Designing an antibody against a bacterial glutaredoxin family protein

The target is a bacterial protein of the glutaredoxin family. The site spans a helix end and loop, a pair of strands and the helix that follows them. The binder is an antibody Fv, with residues numbered sequentially along each chain. All structures and outcomes here are computed, not measured, so read every effect on binding as a prediction.

Target sequence: MANFTRVEGKDKGRIELYAISTCVWCKKARNLLDERGVEYFYIYVDLLESEENSKIKEDIKKWNPLCSFPTLIFDGERCVVGFDEGKILKELG

Starting antibody, the initial lead: VH: EVKLEESGGGLVQPGGSMKLSCAASGFNFKKQPMDWVRQSPEKGLEWVAEIEPKSRNYAIHYAESVKGRFTVSRDDSKSSVYLQMNSLRAEDTGIYYCSGVQLAYWGQGTLVTVSA VL: QVVLTQSPGIMSASPGEKVTITCSASSSVYNVYWFQQKPGTSPKLWIYSTSQLVSGVPARFRGSGSGTSYSLTISRMEAEDAATYYCQQEYNDIITFGGGTKLEIK

The two are predicted to dock like this:
């Protein structure tokens, strides 16, 4: 199973954040979610071992063929590529 | 490998109609919004329309310049998006691109010429 | 809707020169995206989310900005960078592009 870390918060649906641990825009994405107080799950793909890293990147590419970070998935139904504050806020309602 | 291929462009008279198609592959089409963007020498790139996926009830957004004249639609079973263009004007002339994944991927475009 | 104004409309630069292209929004936006287009080809996403380079884009490119003021910078111009660059944004489900900047090599 994936090694996502859960952050407690208000239930606004399932929010999954794929990130790089040293990425400024990934930190901004987390800061936005934290400020809104919503529950989300995140994973630092760069900290995974090579087999897991490869498998996670294959999953990301189904949504975001660029395989860029951050990538956010909402309810397993919608993807936001990069730190797009407007699109993220739209999903948070 | 993401592929987007537009078709259906050509020559049409003012007031006429035309339907463009775009076939997509290489990404999760059913869960992505899809866009039409056009380009002319006079105006450069101009966004035309977006159709959202089923999870957003296929909501549609249009540029003001085409509202009431153009209709976007999609067929998720065929991984295709369409643009029905009616009441065409000379200023609608341009290359029409289909785009996906937040405008990250573009087709080659299909030329629409509106001229008498 | 938000109007994006690019400056300059056209410019030339010698190899090795620093290039800056600006994109000014009529009201505050969240992010600007940049596209590179060469004659006879489709636009290519070049910089997303204001400052993140698409994989394969040379490190000499940089994007920056916030609010109403954004820029694309090339630290050292190369001949292959000659192209037209467009900025783009989305606000309230309406997408707009800048008018483009044609960058030529001297």
């Amino acid at each position: 199973m994936a090694n996502f870390t859960r952050v407690e918060g208000k239930d606004k649906g399932r929010i999954e954040l794929y990130a790089i641990s040293t990425c400024v825009w990934c930190k901004k994405a987390r800061n936005l979610l934290d400020e809104r107080g919503v529950e989300y799950f995140y994973i630092y793909v760069d900290l995974l071992e090579s087999e897991e890293n490869s498998k996670i990147k294959e999953d990301i590419k189904k949504w975001n063929p660029l395989c860029s970070f951050p990538t956010l998935i909402f309810d397993g139904e919608r993807c936001v590529v990069g730190f797009d504050e407007g699109k993220i806020l739209k999903e948070l309602g | 490998e993401v592929k987007l291929e537009e078709s259906g462009g050509g020559l049409v008279q003012p007031g006429g109609s035309m339907k463009l198609s775009c076939a997509a592959s290489g990404f999760n089409f059913k869960k992505q919004p899809m866009d039409w963007v056009r380009q002319s020498p006079e105006k450069g790139l101009e966004w035309v329309a977006e159709i959202e996926p089923k999870s957003r009830n296929y909501a549609i957004h249009y540029a003001e310049s085409v509202k009431g004249r153009f209709t976007v639609s999609r067929d998720d079973s065929k991984s295709s998006v369409y643009l029905q263009m009616n009441s065409l004007r000379a200023e609608d002339t341009g290359i029409y691109y289909c785009s996906g994944v937040q405008l990250a991927y573009w087709g080659q475009g299909t030329l629409v010429t509106v001229s008498a | 809707q938000v109007v994006l104004t690019q400056s300059p409309g056209i410019m030339s630069a010698s190899p090795g020169e620093k290039v800056t292209i600006t994109c000014s929004a009529s009201s505050s936006v969240y992010n600007v995206y940049w596209f590179q287009q060469k004659p006879g080809t489709s636009p290519k996403l070049w910089i997303y989310s204001t400052s993140q380079l698409v994989s394969g884009v040379p490190a000499r490119f940089r994007g920056s900005g916030s609010g109403t003021s954004y820029s694309l910078t090339i630290s050292r111009m190369e001949a292959e960078d000659a192209a037209t660059y467009y900025c783009q944004q989305e606000y309230n489900d309406i997408i707009t592009f800048g008018g483009g900047t044609k960058l030529e090599i001297k």

What does light p.Tyr30Lys do in CDR-L1, where the tyrosine rests against target Glu85 and Gly86?

Prediction: The design comes out behind the starting antibody. Lysine only grazes Glu85, and heavy CDR-H3 loses contacts with target Pro65, Leu66 and Val81. A broad ring probably covers this helix surface better than a flexible charged chain.

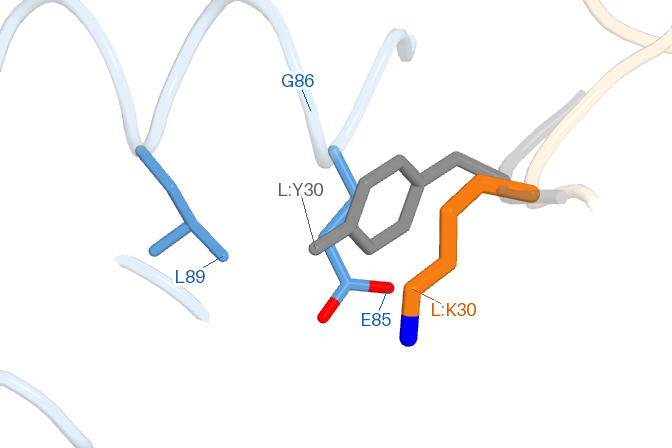
Light p.Tyr30Lys beside target Glu85, Gly86 and Leu89, with the old side chain gray, the new one orange and target residues blue. In every panel, a dashed line is a polar contact in that particular model; the text follows the consensus of the predictions, so the two can differ.

Heavy Asn28, in CDR-H1, makes a backbone-to-backbone hydrogen bond with target Lys62. How does p.Asn28Trp fare?

Prediction: It comes out far ahead and becomes the current lead. Tryptophan keeps the bond and also lies against target Lys62 and Trp63. Burying this nonpolar surface probably outweighs the contacts lost elsewhere, including heavy Ala104 with target Leu66.

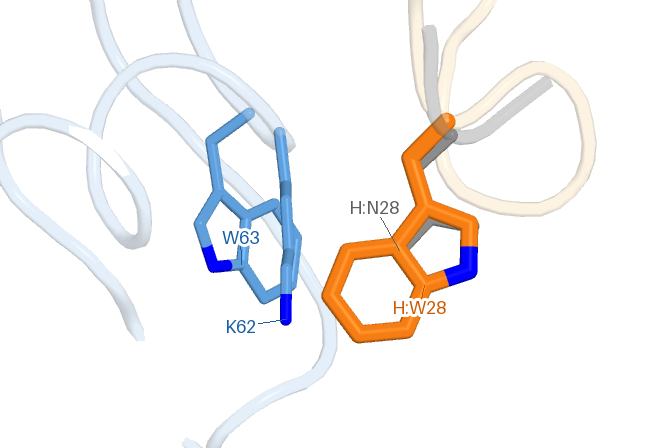
Heavy p.Asn28Trp with target Lys62 and Trp63.

What follows from heavy p.Gly26Asp, at a CDR-H1 glycine that just brushes target Pro65?

Prediction: The replacement is predicted to be very damaging. Aspartate finds no lasting partner, heavy Phe27 leaves target Pro65, and heavy Trp28 loses its hold on target Lys62. The loop may need a backbone shape that glycine adopts more easily.

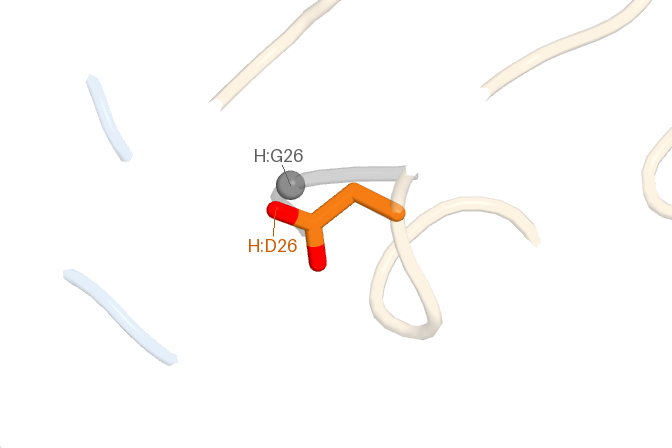
Heavy p.Gly26Asp, with no target residue near enough to draw.

Heavy Gln32, also in CDR-H1, hydrogen-bonds to the backbone of target Trp63. What about p.Gln32His?

Prediction: This is predicted to be helpful, and the current lead now carries both Trp28 and His32 in its heavy chain. Histidine preserves the bond and reaches target Cys79, suggesting that a compact polar ring fills the space better.

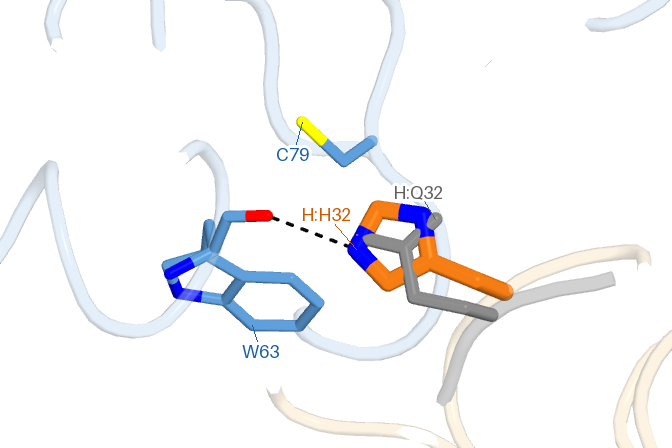
Heavy p.Gln32His with target Trp63 and Cys79.

In CDR-H2, heavy Ser55 sits against target Glu77 and Arg78 and hydrogen-bonds to the latter. What is the effect of p.Ser55Lys?

Prediction: The design falls far behind the current lead in the prediction. Lysine still touches Glu77 but loses Arg78 altogether, perhaps because it is too long and shares the arginine's charge.

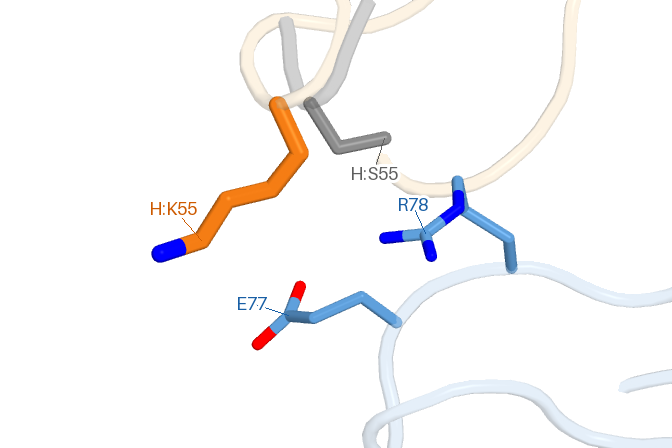
Heavy p.Ser55Lys with target Glu77 and Arg78.

How does heavy p.Phe27Arg compare, replacing a CDR-H1 ring that leans on target Pro65?

Prediction: It is predicted to be tolerated, with no real gain, so phenylalanine stays. Arginine lies near the similarly charged target Lys62, while heavy Trp28 trades its packing against target Lys62 and Trp63 for Pro65. That shift may partly compensate for the missing ring.

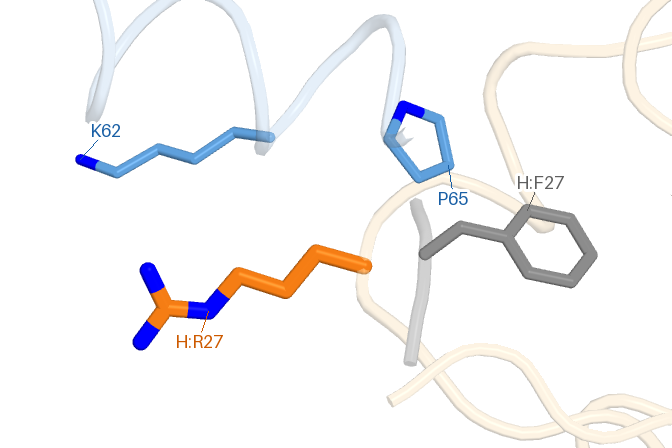
Heavy p.Phe27Arg with target Lys62 and Pro65.

Heavy His32 bonds to the backbone of target Trp63 and touches target Cys79. What happens with p.His32Glu?

Prediction: This design comes out far behind. Glutamate keeps only a faint contact with Trp63, and heavy Gln102 slips off target Val80 and Lys87. Unlike glutamine and histidine, a charged glutamate cannot donate a side-chain hydrogen bond to a backbone carbonyl, which may explain the loss.

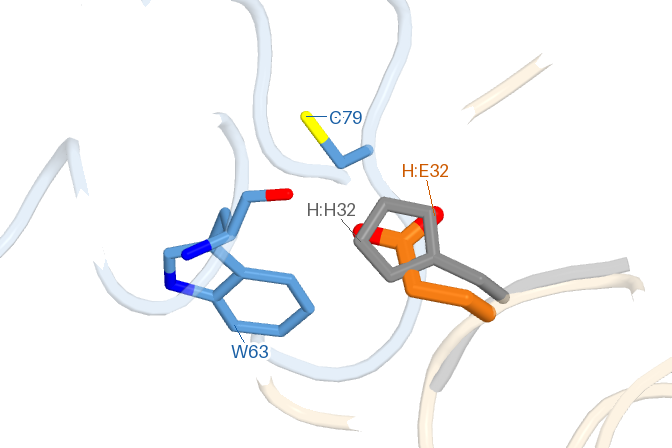
Heavy p.His32Glu with target Trp63 and Cys79.

Heavy Arg56, in CDR-H2, forms a salt bridge with target Glu91 and lies against target Arg78, close to the positive charges of that residue and target Lys90. How does p.Arg56Gln fare?

Prediction: The replacement is predicted to be harmful. Glutamine still touches Arg78, but the salt bridge goes, as does the bond from heavy Ser55 to Arg78. These links seem to be worth more than relief from nearby positive charge.

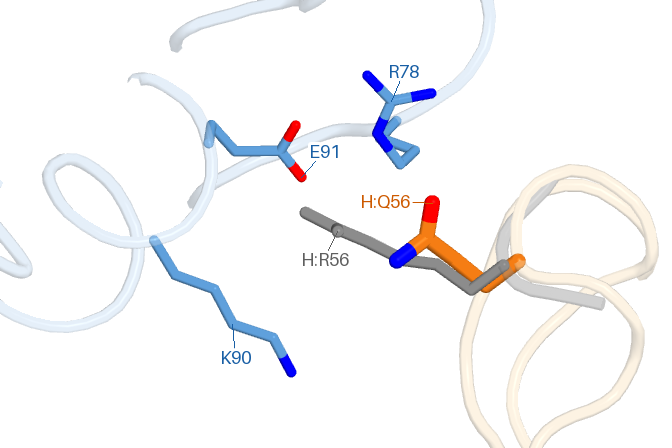
Heavy p.Arg56Gln with target Arg78, Lys90 and Glu91.

What does heavy p.Ser55Ala do, at the serine that touches target Glu77 and bonds to target Arg78?

Prediction: It comes out behind the current lead. Alanine retains contact with both residues but cannot make the hydrogen bond, which points to a real contribution from the serine hydroxyl.

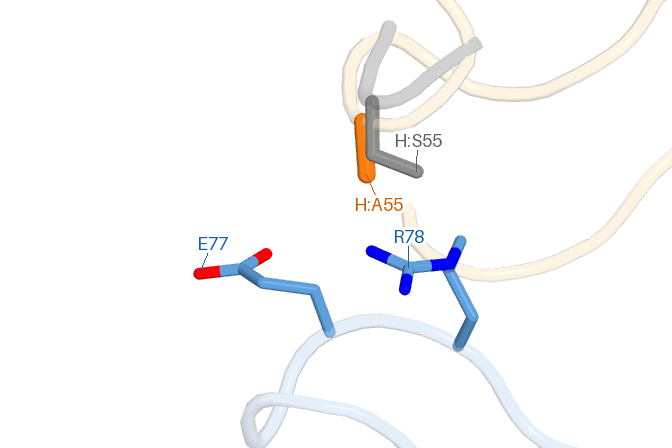
Heavy p.Ser55Ala with target Glu77 and Arg78.

And heavy p.Ser55Glu, at that same serine beside target Glu77 and Arg78?

Prediction: It is predicted to be strongly damaging. Glutamate touches both but makes no hydrogen bond or salt bridge with Arg78, and CDR-H1 loses contacts with target Pro65, Gly76 and Glu77. Since long side chains of either charge do worse than alanine, crowding probably adds to the cost of the missing bond.

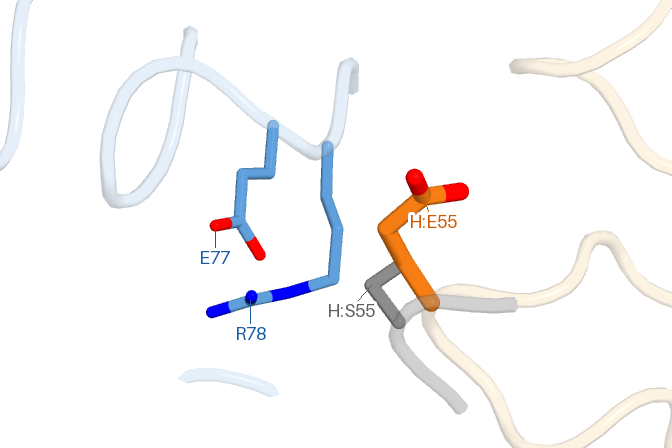
Heavy p.Ser55Glu with target Glu77 and Arg78.

Light Asp93, in CDR-L3, makes a salt bridge with target Lys90. What comes of p.Asp93Ile?

Prediction: The design lands far behind in the prediction. Isoleucine hardly reaches Lys90 and offers nothing to balance its charge, the likely source of the loss.

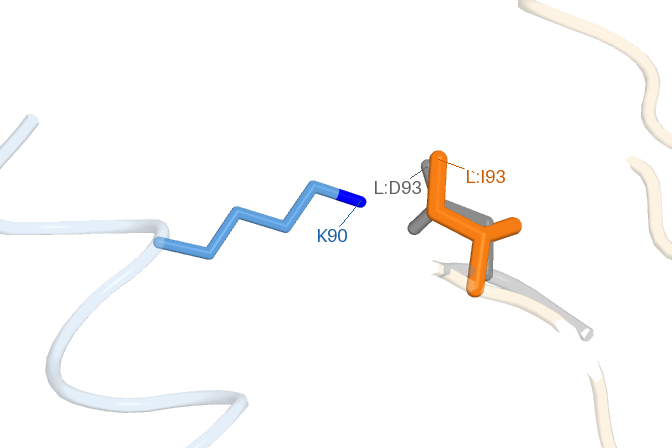
Light p.Asp93Ile with target Lys90.

What about light p.Asp93Phe, at the same partner of target Lys90?

Prediction: This is predicted to be harmful, though less so than isoleucine. The ring settles against Lys90, but this contact apparently recovers only part of what the salt bridge provides.

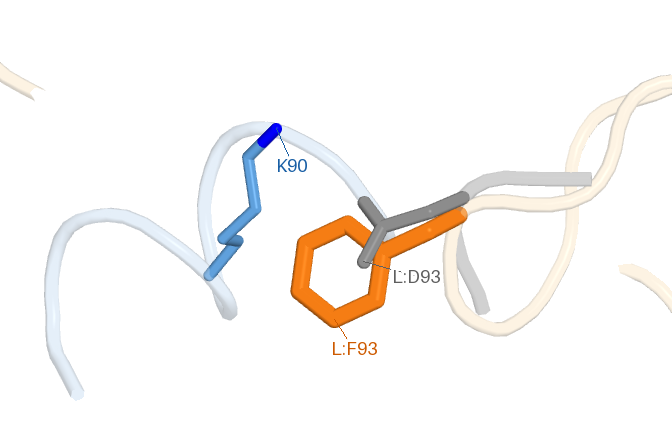
Light p.Asp93Phe with target Lys90.

Heavy Arg56 pairs with target Glu91 and rests against target Arg78. How does p.Arg56Tyr compare?

Prediction: It is predicted to be very harmful. Tyrosine touches Arg78 and hydrogen-bonds to Glu91, but heavy Ser55 again loses its bond to Arg78, and heavy Gln102 leaves target Val80. A neutral bond seems a poor substitute for the salt bridge, and the rigid ring may unsettle its neighbors.

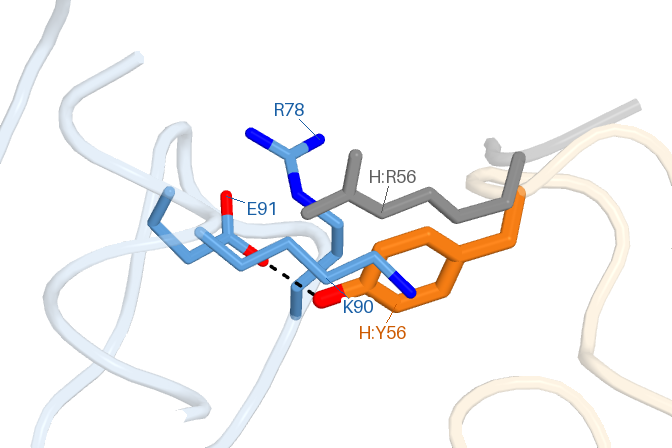
Heavy p.Arg56Tyr with target Arg78, Lys90 and Glu91.

In CDR-H1, heavy Lys31 lies against target Trp63, bonds to the backbone of target Gly76 and forms a salt bridge with target Glu77. What is the effect of p.Lys31His?

Prediction: The change is predicted to be harmless but no improvement, so lysine stays. Histidine touches Trp63 and Glu77 and bonds to the Glu77 backbone, which may offset the lost salt bridge and Gly76 bond.

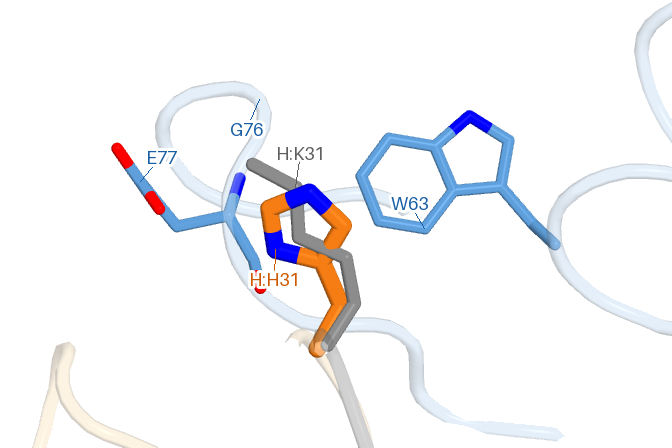
Heavy p.Lys31His with target Trp63, Gly76 and Glu77.

Light Tyr48, a framework residue just before CDR-L2, rests against target Gly82. What does p.Tyr48Ser do?

Prediction: The replacement is predicted to be advantageous and joins the current lead. Serine makes no persistent contact with the target, so the contacts do not explain the gain.

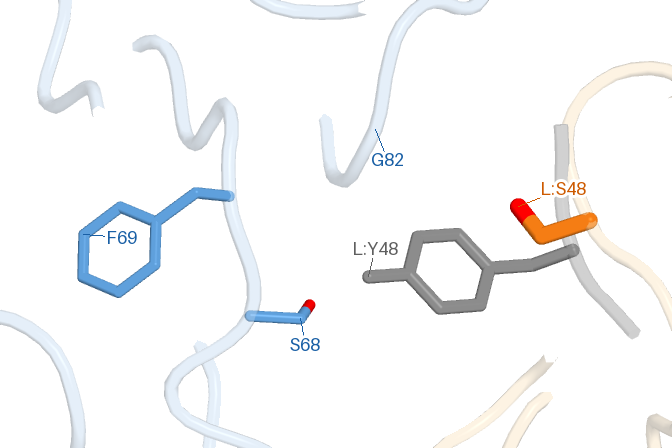
Light p.Tyr48Ser with target Ser68, Phe69 and Gly82.

The best design overall combines heavy p.Asn28Trp/p.Gln32His with light p.Tyr48Ser. It comes out far ahead of the starting antibody in the prediction, and its interface is modeled with confidence.

Final antibody: VH: EVKLEESGGGLVQPGGSMKLSCAASGFWFKKHPMDWVRQSPEKGLEWVAEIEPKSRNYAIHYAESVKGRFTVSRDDSKSSVYLQMNSLRAEDTGIYYCSGVQLAYWGQGTLVTVSA VL: QVVLTQSPGIMSASPGEKVTITCSASSSVYNVYWFQQKPGTSPKLWISSTSQLVSGVPARFRGSGSGTSYSLTISRMEAEDAATYYCQQEYNDIITFGGGTKLEIK

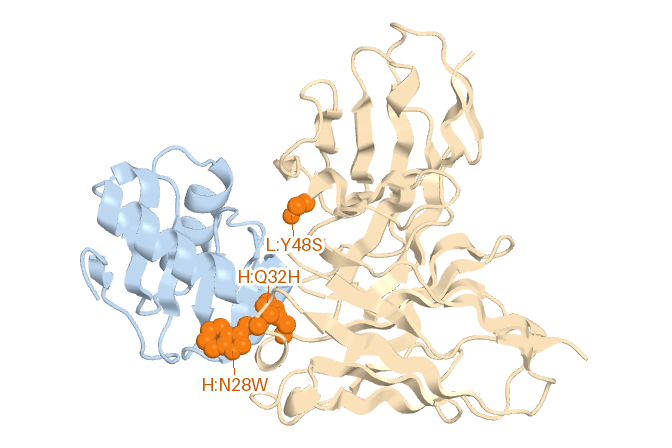
The whole final complex, with the target pale blue, the antibody pale orange and side chains that differ from the start as orange spheres.

What does this target want from a binder?

Around target Lys62, Trp63 and Cys79, the predictions favor a large aromatic at heavy 28 and a hydrogen-bonding ring at heavy 32, with glycine kept at heavy 26. Along the charged stretch, they favor a small hydroxyl at heavy 55 for target Arg78, arginine at heavy 56 for target Glu91, and an acid at light 93 for target Lys90. Tyrosine is preferred to lysine at light 30, and serine to tyrosine at light 48, while heavy 27 and 31 allow some variation.

Heavy Gln102 and Tyr105, and light Tyr33, Gln52 and Glu90, also support the modeled interface, but remain untested. The predictions argue against acids at heavy 26 and 32, long charged side chains at heavy 55, and trading the salt bridges at heavy 56 and light 93 for neutral contacts.